The target is a bacterial guanine deaminase, with this sequence: MIVLGGEIIGEGWNRVIATRDPTAHGEMVAVRDACRRIGNNGLQGCVLYTSGQPCPMCLGAIYWARIERVFYGFGTRDAAGIGFDDHFIYEQLARPAEQRAIPEIPLLRAEALEILEAFAADPGRVRY

We start from a minibinder of 63 residues: SKEEAFKEHREKVEEALKAQIKELMSSSGLSEEEAIREAIENPSEEVQKAALEFFKAEIDLNF

In silico complex, binder last:
Amino acid sequence: MIVLGGEIIGEGWNRVIATRDPTAHGEMVAVRDACRRIGNNGLQGCVLYTSGQPCPMCLGAIYWARIERVFYGFGTRDAAGIGFDDHFIYEQLARPAEQRAIPEIPLLRAEALEILEAFAADPGRVRY
Amino acid sequence: SKEEAFKEHREKVEEALKAQIKELMSSSGLSEEEAIREAIENPSEEVQKAALEFFKAEIDLNF
């Protein structure tokens, strides 16, 4: 659950099977619900309460949302002991890209870089 | 039901947080913003106990 100023502003539980969405972890559902309720893409000052330490996907969403603090019960190593893949995914992300189980292959880098450089040189571009 | 238990324990965390914030404001003279920050950094025993029951309810709902 997601809390702001002592009030619940976002909630949810795992919907992966129910919605056929491999990203519908409880944390993801709660982040989306909170953003929808407040009408914003940021959750500054919010606190997340979750039973398990966030997987890499949910942790990335927590950082993008600017959530200030996470309280969790069991860790990713504890979850690995009962067959959850969170620890495996953290290990993959800690490896150099060329050593990961899923190949990550550059394609047309020089051409893509020219497009990026043209975008960066545009004084009218959107700045984040 | 497991969903009802999840919602009940979630609300108990909210109630405990509000109680801690109110106590910090009344006993320590903190502003609401200061009391919220203090509660985030140093959750009370009541908040921690409520959070544990909420974690149990979430685990039960996920299995």
């Amino acid at each position: 659950m997601i809390v702001l100023g002592g009030e619940i502003i976002g909630e949810g539980w795992n919907r992966v099977i129910a919605t056929r969405d491999p990203t519908a972890h409880g944390e993801m559902v709660a982040v989306r619900d909170a953003c929808r309720r407040i009408g914003n893409n940021g959750l500054q000052g919010c606190v997340l309460y979750t039973s398990g330490q966030p997987c890499p996907m949910c942790l990335g969403a927590i950082y993008w949302a600017r959530i200030e603090r996470v309280f969790y019960g069991f860790g990713t190593r504890d979850a690995a002991g009962i067959g959850f893949d969170d620890h495996f995914i953290y290990e993959q992300l800690a490896r150099p890209a060329e050593q990961r189980a899923i190949p990550e292959i550059p394609l047309l880098r020089a051409e893509a870089l020219e497009i990026l450089e043209a975008f960066a040189a545009d004084p009218g571009r959107v700045r984040y | 039901s497991k969903e009802e238990a999840f919602k009940e324990h979630r609300e108990k965390v909210e109630e405990a947080l509000k109680a801690q914030i109110k106590e910090l404001m009344s006993s320590s003279g903190l502003s609401e913003e200061e009391a919220i920050r203090e509660a985030i950094e140093n959750p009370s025993e009541e908040v921690q106990k409520a959070a544990l029951e909420f974690f149990k309810a979430e685990i039960d709902l996920n299995f």

The site spans several target strands and their loops. The binder's first helix lies across target M1, V3 and I8, beside the acidic E7 and E11 and the ring of W13. Its second helix reaches target V47 and R69, and its third covers target Y49 to S51 and Y72 to F74. Every structure here comes from a model, and every effect on binding is predicted from those structures, with nothing measured. Each candidate is built on the best design so far, the incumbent, and compared with it.

We begin with F63M, at the binder's tail, where the phenylalanine rests against target I82 and F84. Predicted affinity shows no real departure from the incumbent. The methionine finds no lasting partner, which suggests that this tail contact contributes little. We keep F63.

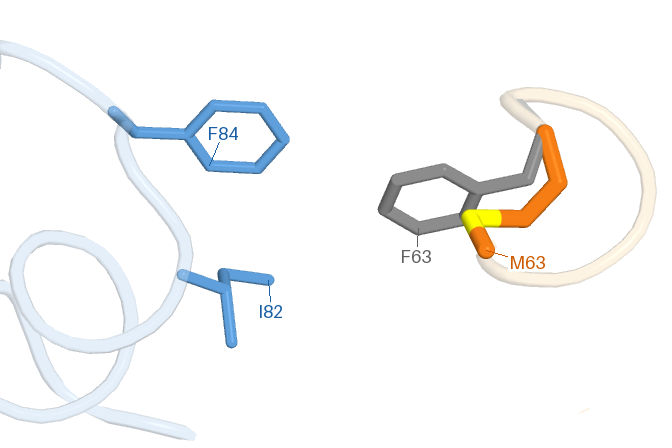
F63M beside target I82 and F84, with the old side chain in gray, the new one in orange and target residues in blue. Throughout, dashed lines are the polar contacts of just the one model drawn; the text follows the consensus of the predictions, so the two can differ.

Next is I21L+N62Y. Binder I21 only grazes target G5 and G6, and N62 grazes target N14. This variant is predicted to bind about as tightly as the incumbent. L21 stays at the margin, while Y62 settles against N14 with no evident benefit. Neither edit is kept.

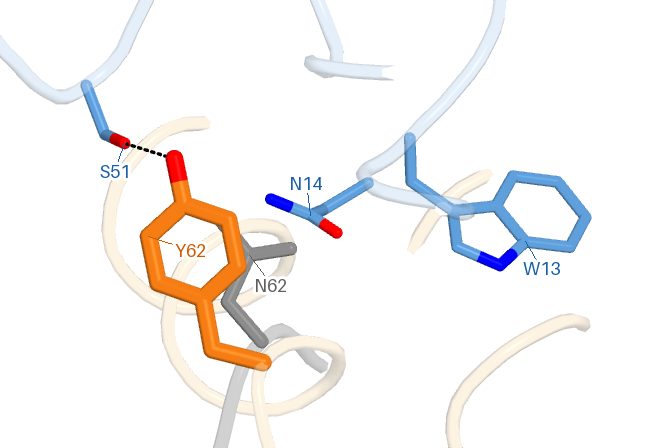
N62Y with target W13, N14 and S51.

I40Y changes a second-helix residue that leans on target V47 and R69. For predicted binding, the edit is neutral. The tyrosine still meets V47 and hydrogen bonds to the backbone of target G5 and G45, while its own backbone bonds to R69. These bonds may only repay the cost of taking polar groups out of water. The incumbent stays.

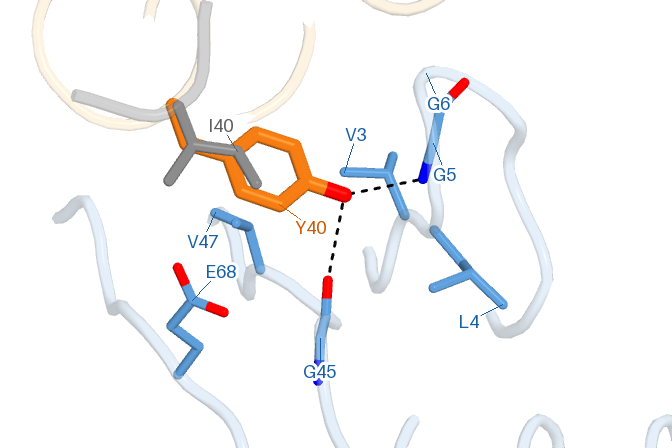
I40Y among target G5, G45, V47 and their neighbours.

Now consider E14R+F54L+E58H. Binder E14 touches target E7 and bonds to the backbone of I8, F54 covers target M1 and Y49, and E58 hydrogen bonds to target S51. Honestly, in the prediction this looks like a large step backward. The model cannot place the binder reliably, so there are no new contacts to read. Losing an aromatic ring and the S51 bonding partner together could be responsible, but no edit is isolated.

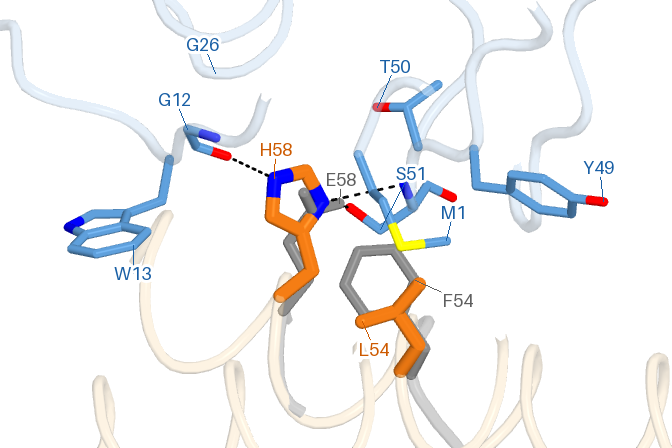
E58H and F54L with target M1, W13, Y49, T50 and S51.

E14Y+I40Q+E41D alters the binder residue beside target E7 and I8, the one on V47 and R69, and a glutamate that just brushes R69. Predicted affinity declines steeply from the incumbent. Again no trustworthy bound arrangement emerges, so the contacts cannot tell us why. We still hold the starting design.

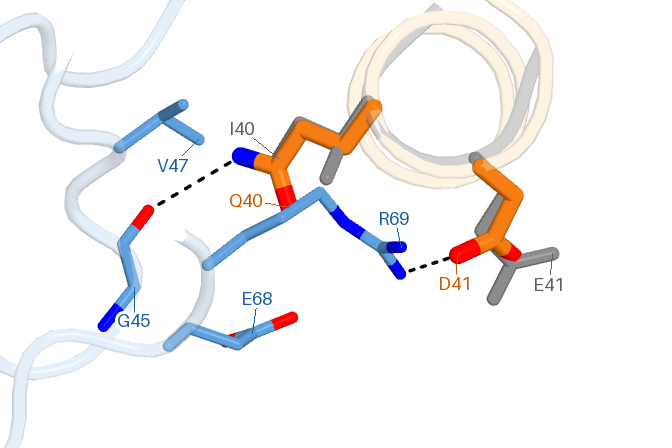
I40Q and E41D near target G45, V47, E68 and R69.

E14Q+I40D returns to the glutamate beside target E7 and I8 and the isoleucine on target V47 and R69. This variant is predicted to bind more tightly, and it becomes the incumbent. Q14 preserves the hydrogen bond to the I8 backbone, and binder K18 gains a salt bridge with E7. D40 stays against V47 and bonds through its backbone to R69, which binder E41 now contacts more fully.

Charge offers a plausible reading: an acid leaves the neighbourhood of the negative E7, and another arrives near the positive R69. We cannot divide the credit between them.

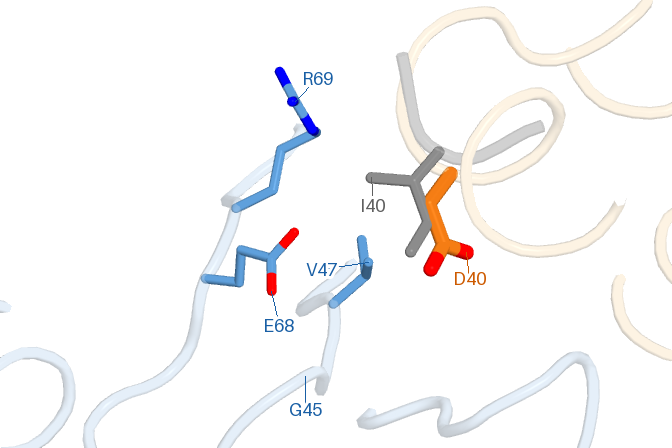
I40D with target G45, V47, E68 and R69.

On that background comes F6T+P43K. Binder F6 lies against target W13, and P43, in a loop, against target F71. For modelled binding, the pair is detrimental. T6 has no stable contact, although K43 reaches both F71 and target Y49. Uncovering the tryptophan is one likely cost, and removing a proline that stiffens the loop may be another.

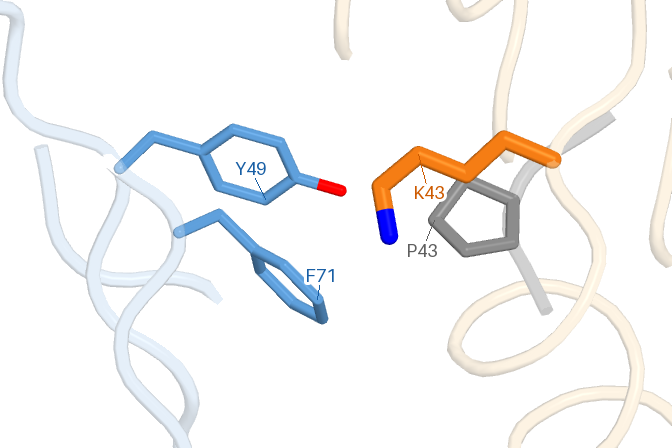
P43K beside target Y49 and F71.

Q14M+E41V replaces the glutamine bonded to the backbone of target I8 and the glutamate against target R69. Frankly, the computed result looks like a major setback. M14 touches E7 and I8 but cannot supply that hydrogen bond, and binder K18 loses E7. V41 still meets R69, without a complementary charge. Hydrophobic contact may be a poor substitute for polar chemistry at either spot.

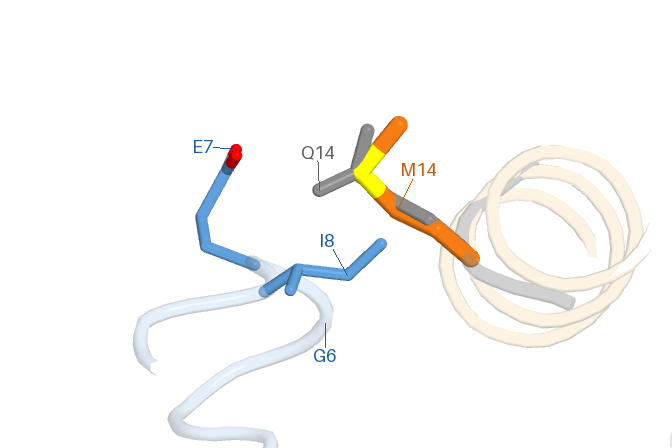
Q14M with target G6, E7 and I8.

Q14R+K18R changes the same glutamine on target I8, along with the lysine paired with target E7. Predicted affinity is essentially level with the incumbent, which stays. Both arginines form salt bridges with E7, and R18 bonds to the backbone of target G5, perhaps offsetting the lost bond to I8. So arginine at 14, part of an earlier steep decline, is tolerable in this setting.

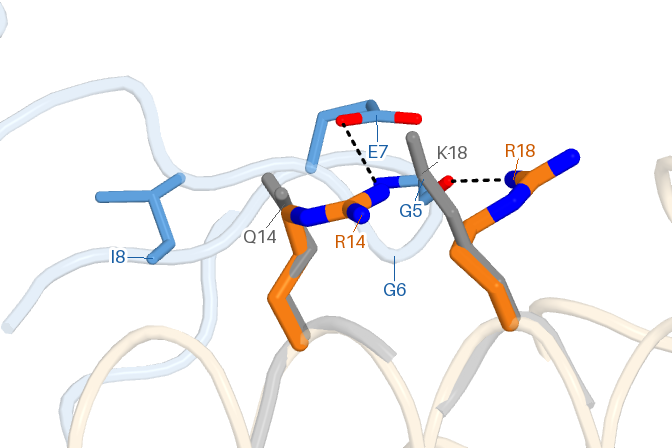
Q14R and K18R along target G5, G6, E7 and I8.

R10A trims a first-helix arginine that stretches over target M1 and I8 and makes a salt bridge with E11. The variant is expected to bind more tightly than the incumbent, and we carry it forward. The alanine hardly reaches M1 and I8, while binder Q14 gains contact with target E7.

This is a single edit, so the credit is clear, but the contacts do not readily explain it. Perhaps confining and partly burying a long, charged side chain costs more than its salt bridge returns.

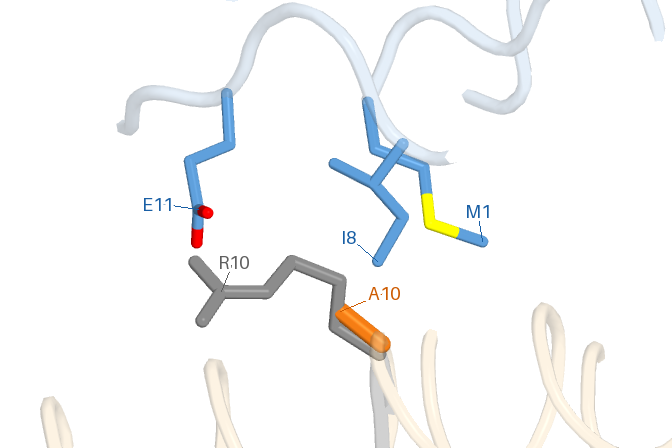
R10A beside target M1, I8 and E11.

E3V sits near the start of the binder, where the glutamate touches target W13. For predicted binding, it is neutral. Valine touches the same ring, so this contact seems indifferent to charge. We keep E3.

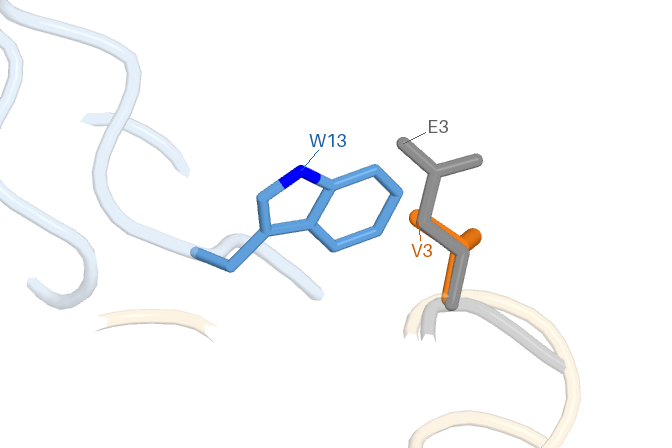
E3V next to target W13.

In D40T+A51V, the old aspartate meets target V47 and R69, and the alanine, in the third helix, meets target Y49. Honestly, the modelled mutant looks like a step backward. T40 makes only glancing contacts and loses the backbone bond to R69. V51 remains on Y49, while binder F55 slips off it. Loosening around position 40 is a reasonable suspect, though the valine is not tested alone.

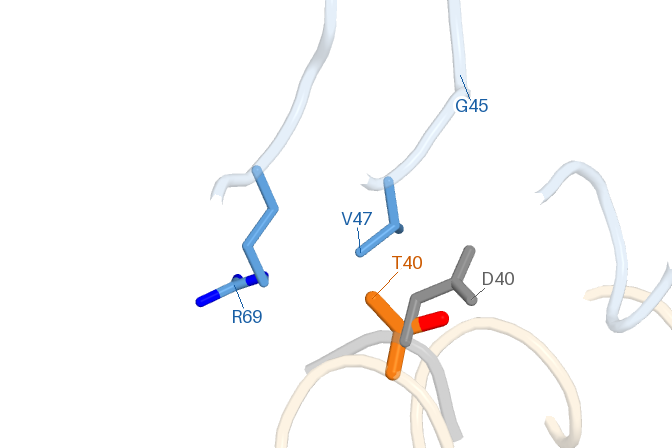
D40T with target G45, V47 and R69.

F55P+E58F+L61F falls entirely in the third helix. Binder F55 spans target Y49 to S51, Y72 and G73, E58 bonds to S51, and L61 touches target W13. Predicted affinity falls far below the incumbent's, and the binder shifts on the target. P55 holds no consistent contact, F58 leaves S51 for W13, and F61 merely skims target F84. Proline probably distorts the helix, and phenylalanine cannot replace the glutamate's hydrogen bonds.

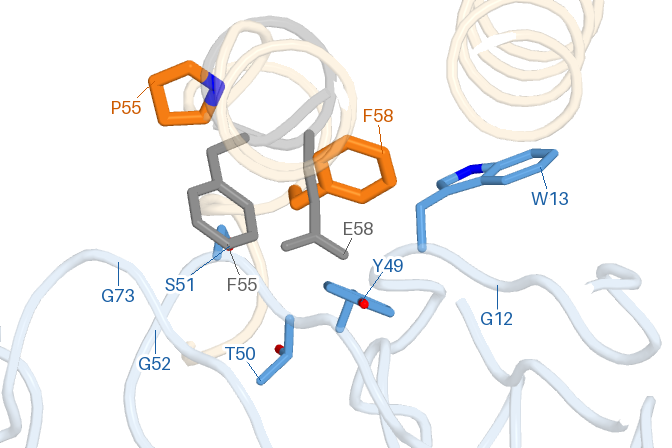
F55P and E58F with target W13, Y49, T50, S51 and G73.

A10I+I21N+F55Y changes an alanine with little hold on target M1 and I8, an isoleucine at the edge of G5 and G6, and that broadly engaged phenylalanine. This variant is predicted to bind less tightly than the incumbent. I10 contacts target M1, I8 and E11, N21 remains peripheral, and Y55 keeps its neighbours except Y49. Binder K18 also loses target E7, and D40 its bond to R69. A preference for a small residue at 10 would fit both this result and R10A, but the other edits may contribute.

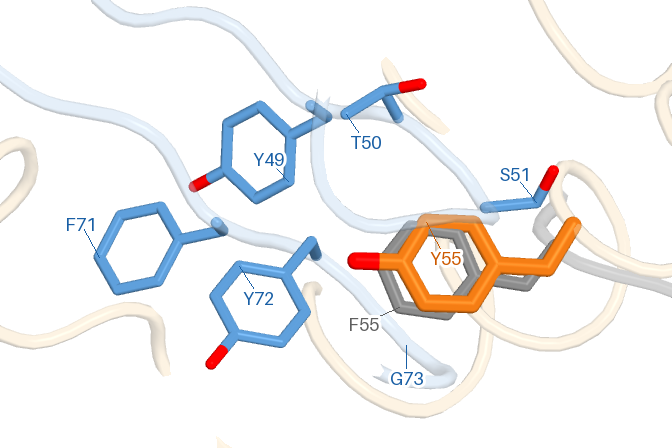
F55Y among target Y49, T50, S51, F71, Y72 and G73.

Now take F6Y+A51I+L61V. Binder F6 and L61 both touch target W13, and A51 touches target Y49. For predicted binding, the combination is beneficial, and all three edits enter the incumbent. Y6 retains W13, extends to target E11 and G12, and hydrogen bonds to the G12 backbone. I51 and V61 keep their predecessors' partners. Binder L17 gains Y49 as F55 loses it, and E58 adds a bond to target T50.

The tyrosine's hydroxyl is an attractive explanation, since it adds a bond while preserving the ring. Fuller hydrophobic cover of Y49 could matter too, and no candidate separates these effects.

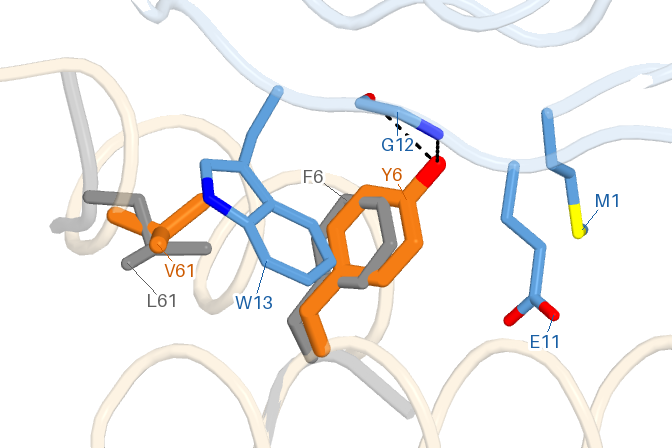
F6Y and L61V with target M1, E11, G12 and W13.

K7E+N62D introduces acids where binder K7 lies against target W13 and N62 bonds to the backbone of target N14. In the model, this looks like a wash. The new glutamate only brushes target E11 and W13, while D62 preserves the bond to N14. Neither original side chain appears critical, and the incumbent is unchanged.

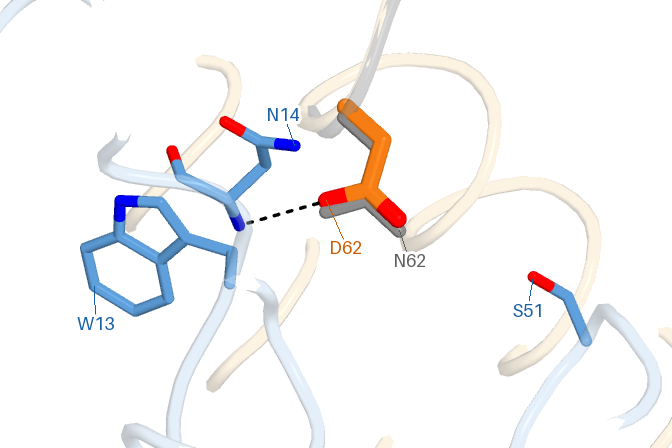
N62D near target W13, N14 and S51.

Q14E+K18E+I21L runs along the first helix. Binder Q14 contacts target E7 and I8, K18 contacts E7, and I21 skims target G5 and G6. Predicted affinity declines from the incumbent. E14 retains the backbone bond to I8, but E18 leaves E7 and scarcely reaches G6, and L21 remains marginal. Since the hydrogen bond survives, repulsion between the added acids and target E7 is the likelier cause.

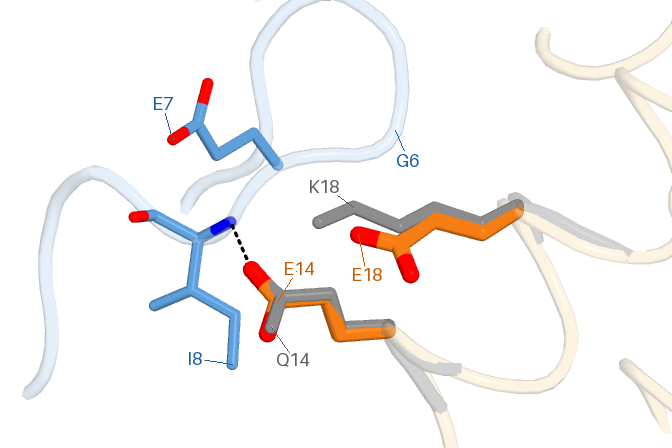
Q14E and K18E beside target G6, E7 and I8.

F55Q replaces the ring lying over target T50, S51, Y72 and G73. The variant is predicted to bind about as tightly as the incumbent. Q55 gives up Y72 and G73 but stays on S51 and bonds to the backbone of T50. A polar bond can apparently compensate for aromatic contact here. We keep F55.

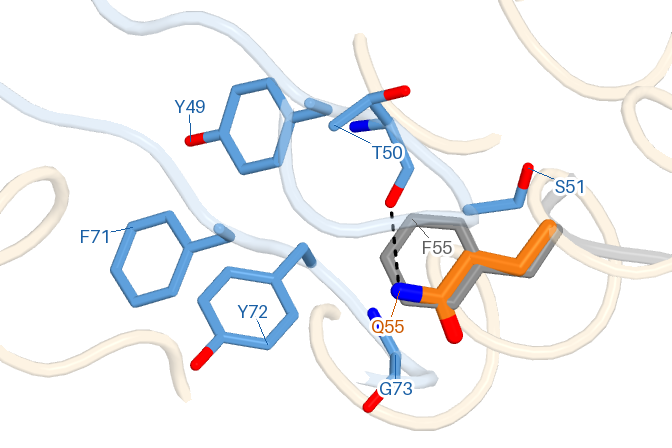
F55Q among target Y49, T50, S51, F71, Y72 and G73.

The best design overall carries F6Y+R10A+E14Q+I40D+A51I+L61V. It is predicted to bind far better than the starting design, and its interface is modelled with confidence.

Here is its sequence: SKEEAYKEHAEKVQEALKAQIKELMSSSGLSEEEAIREADENPSEEVQKAILEFFKAEIDVNF

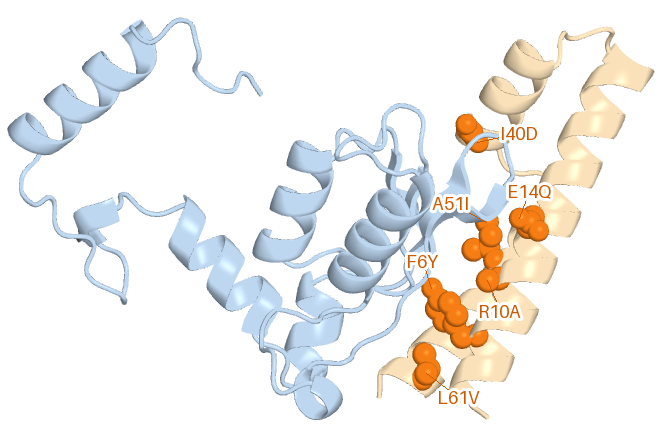
The whole final complex, with the target in pale blue, the binder in pale orange and side chains that differ from the start as orange spheres.

So what does this target want from a binder? On the first helix, the predictions favor an aromatic residue at 6 against target W13, with tyrosine also reaching the G12 backbone. They favor alanine at 10, the only gain traced to a single edit. Near target E7 and I8, they favor glutamine at 14 with lysine at 18, and a pair of arginines does about as well.

On the second helix, the favored design places aspartate at 40 and glutamate at 41 beside target R69. On the third, hydrophobic I51 and F54 cover target Y49, E58 hydrogen bonds to T50 and S51, and V61 meets W13. Support for these choices comes from combined edits, so each is less certain individually. Position 55 accepts either phenylalanine or glutamine, and the edits tried at 3, 7, 62 and 63 make little predicted difference.

The predictions argue against acids at both 14 and 18, hydrophobic replacements at both 14 and 41, and bulk at 10. With the same caution about combined edits, they also discourage removing the ring at 6, putting proline into the third helix, and giving up the glutamate at 58.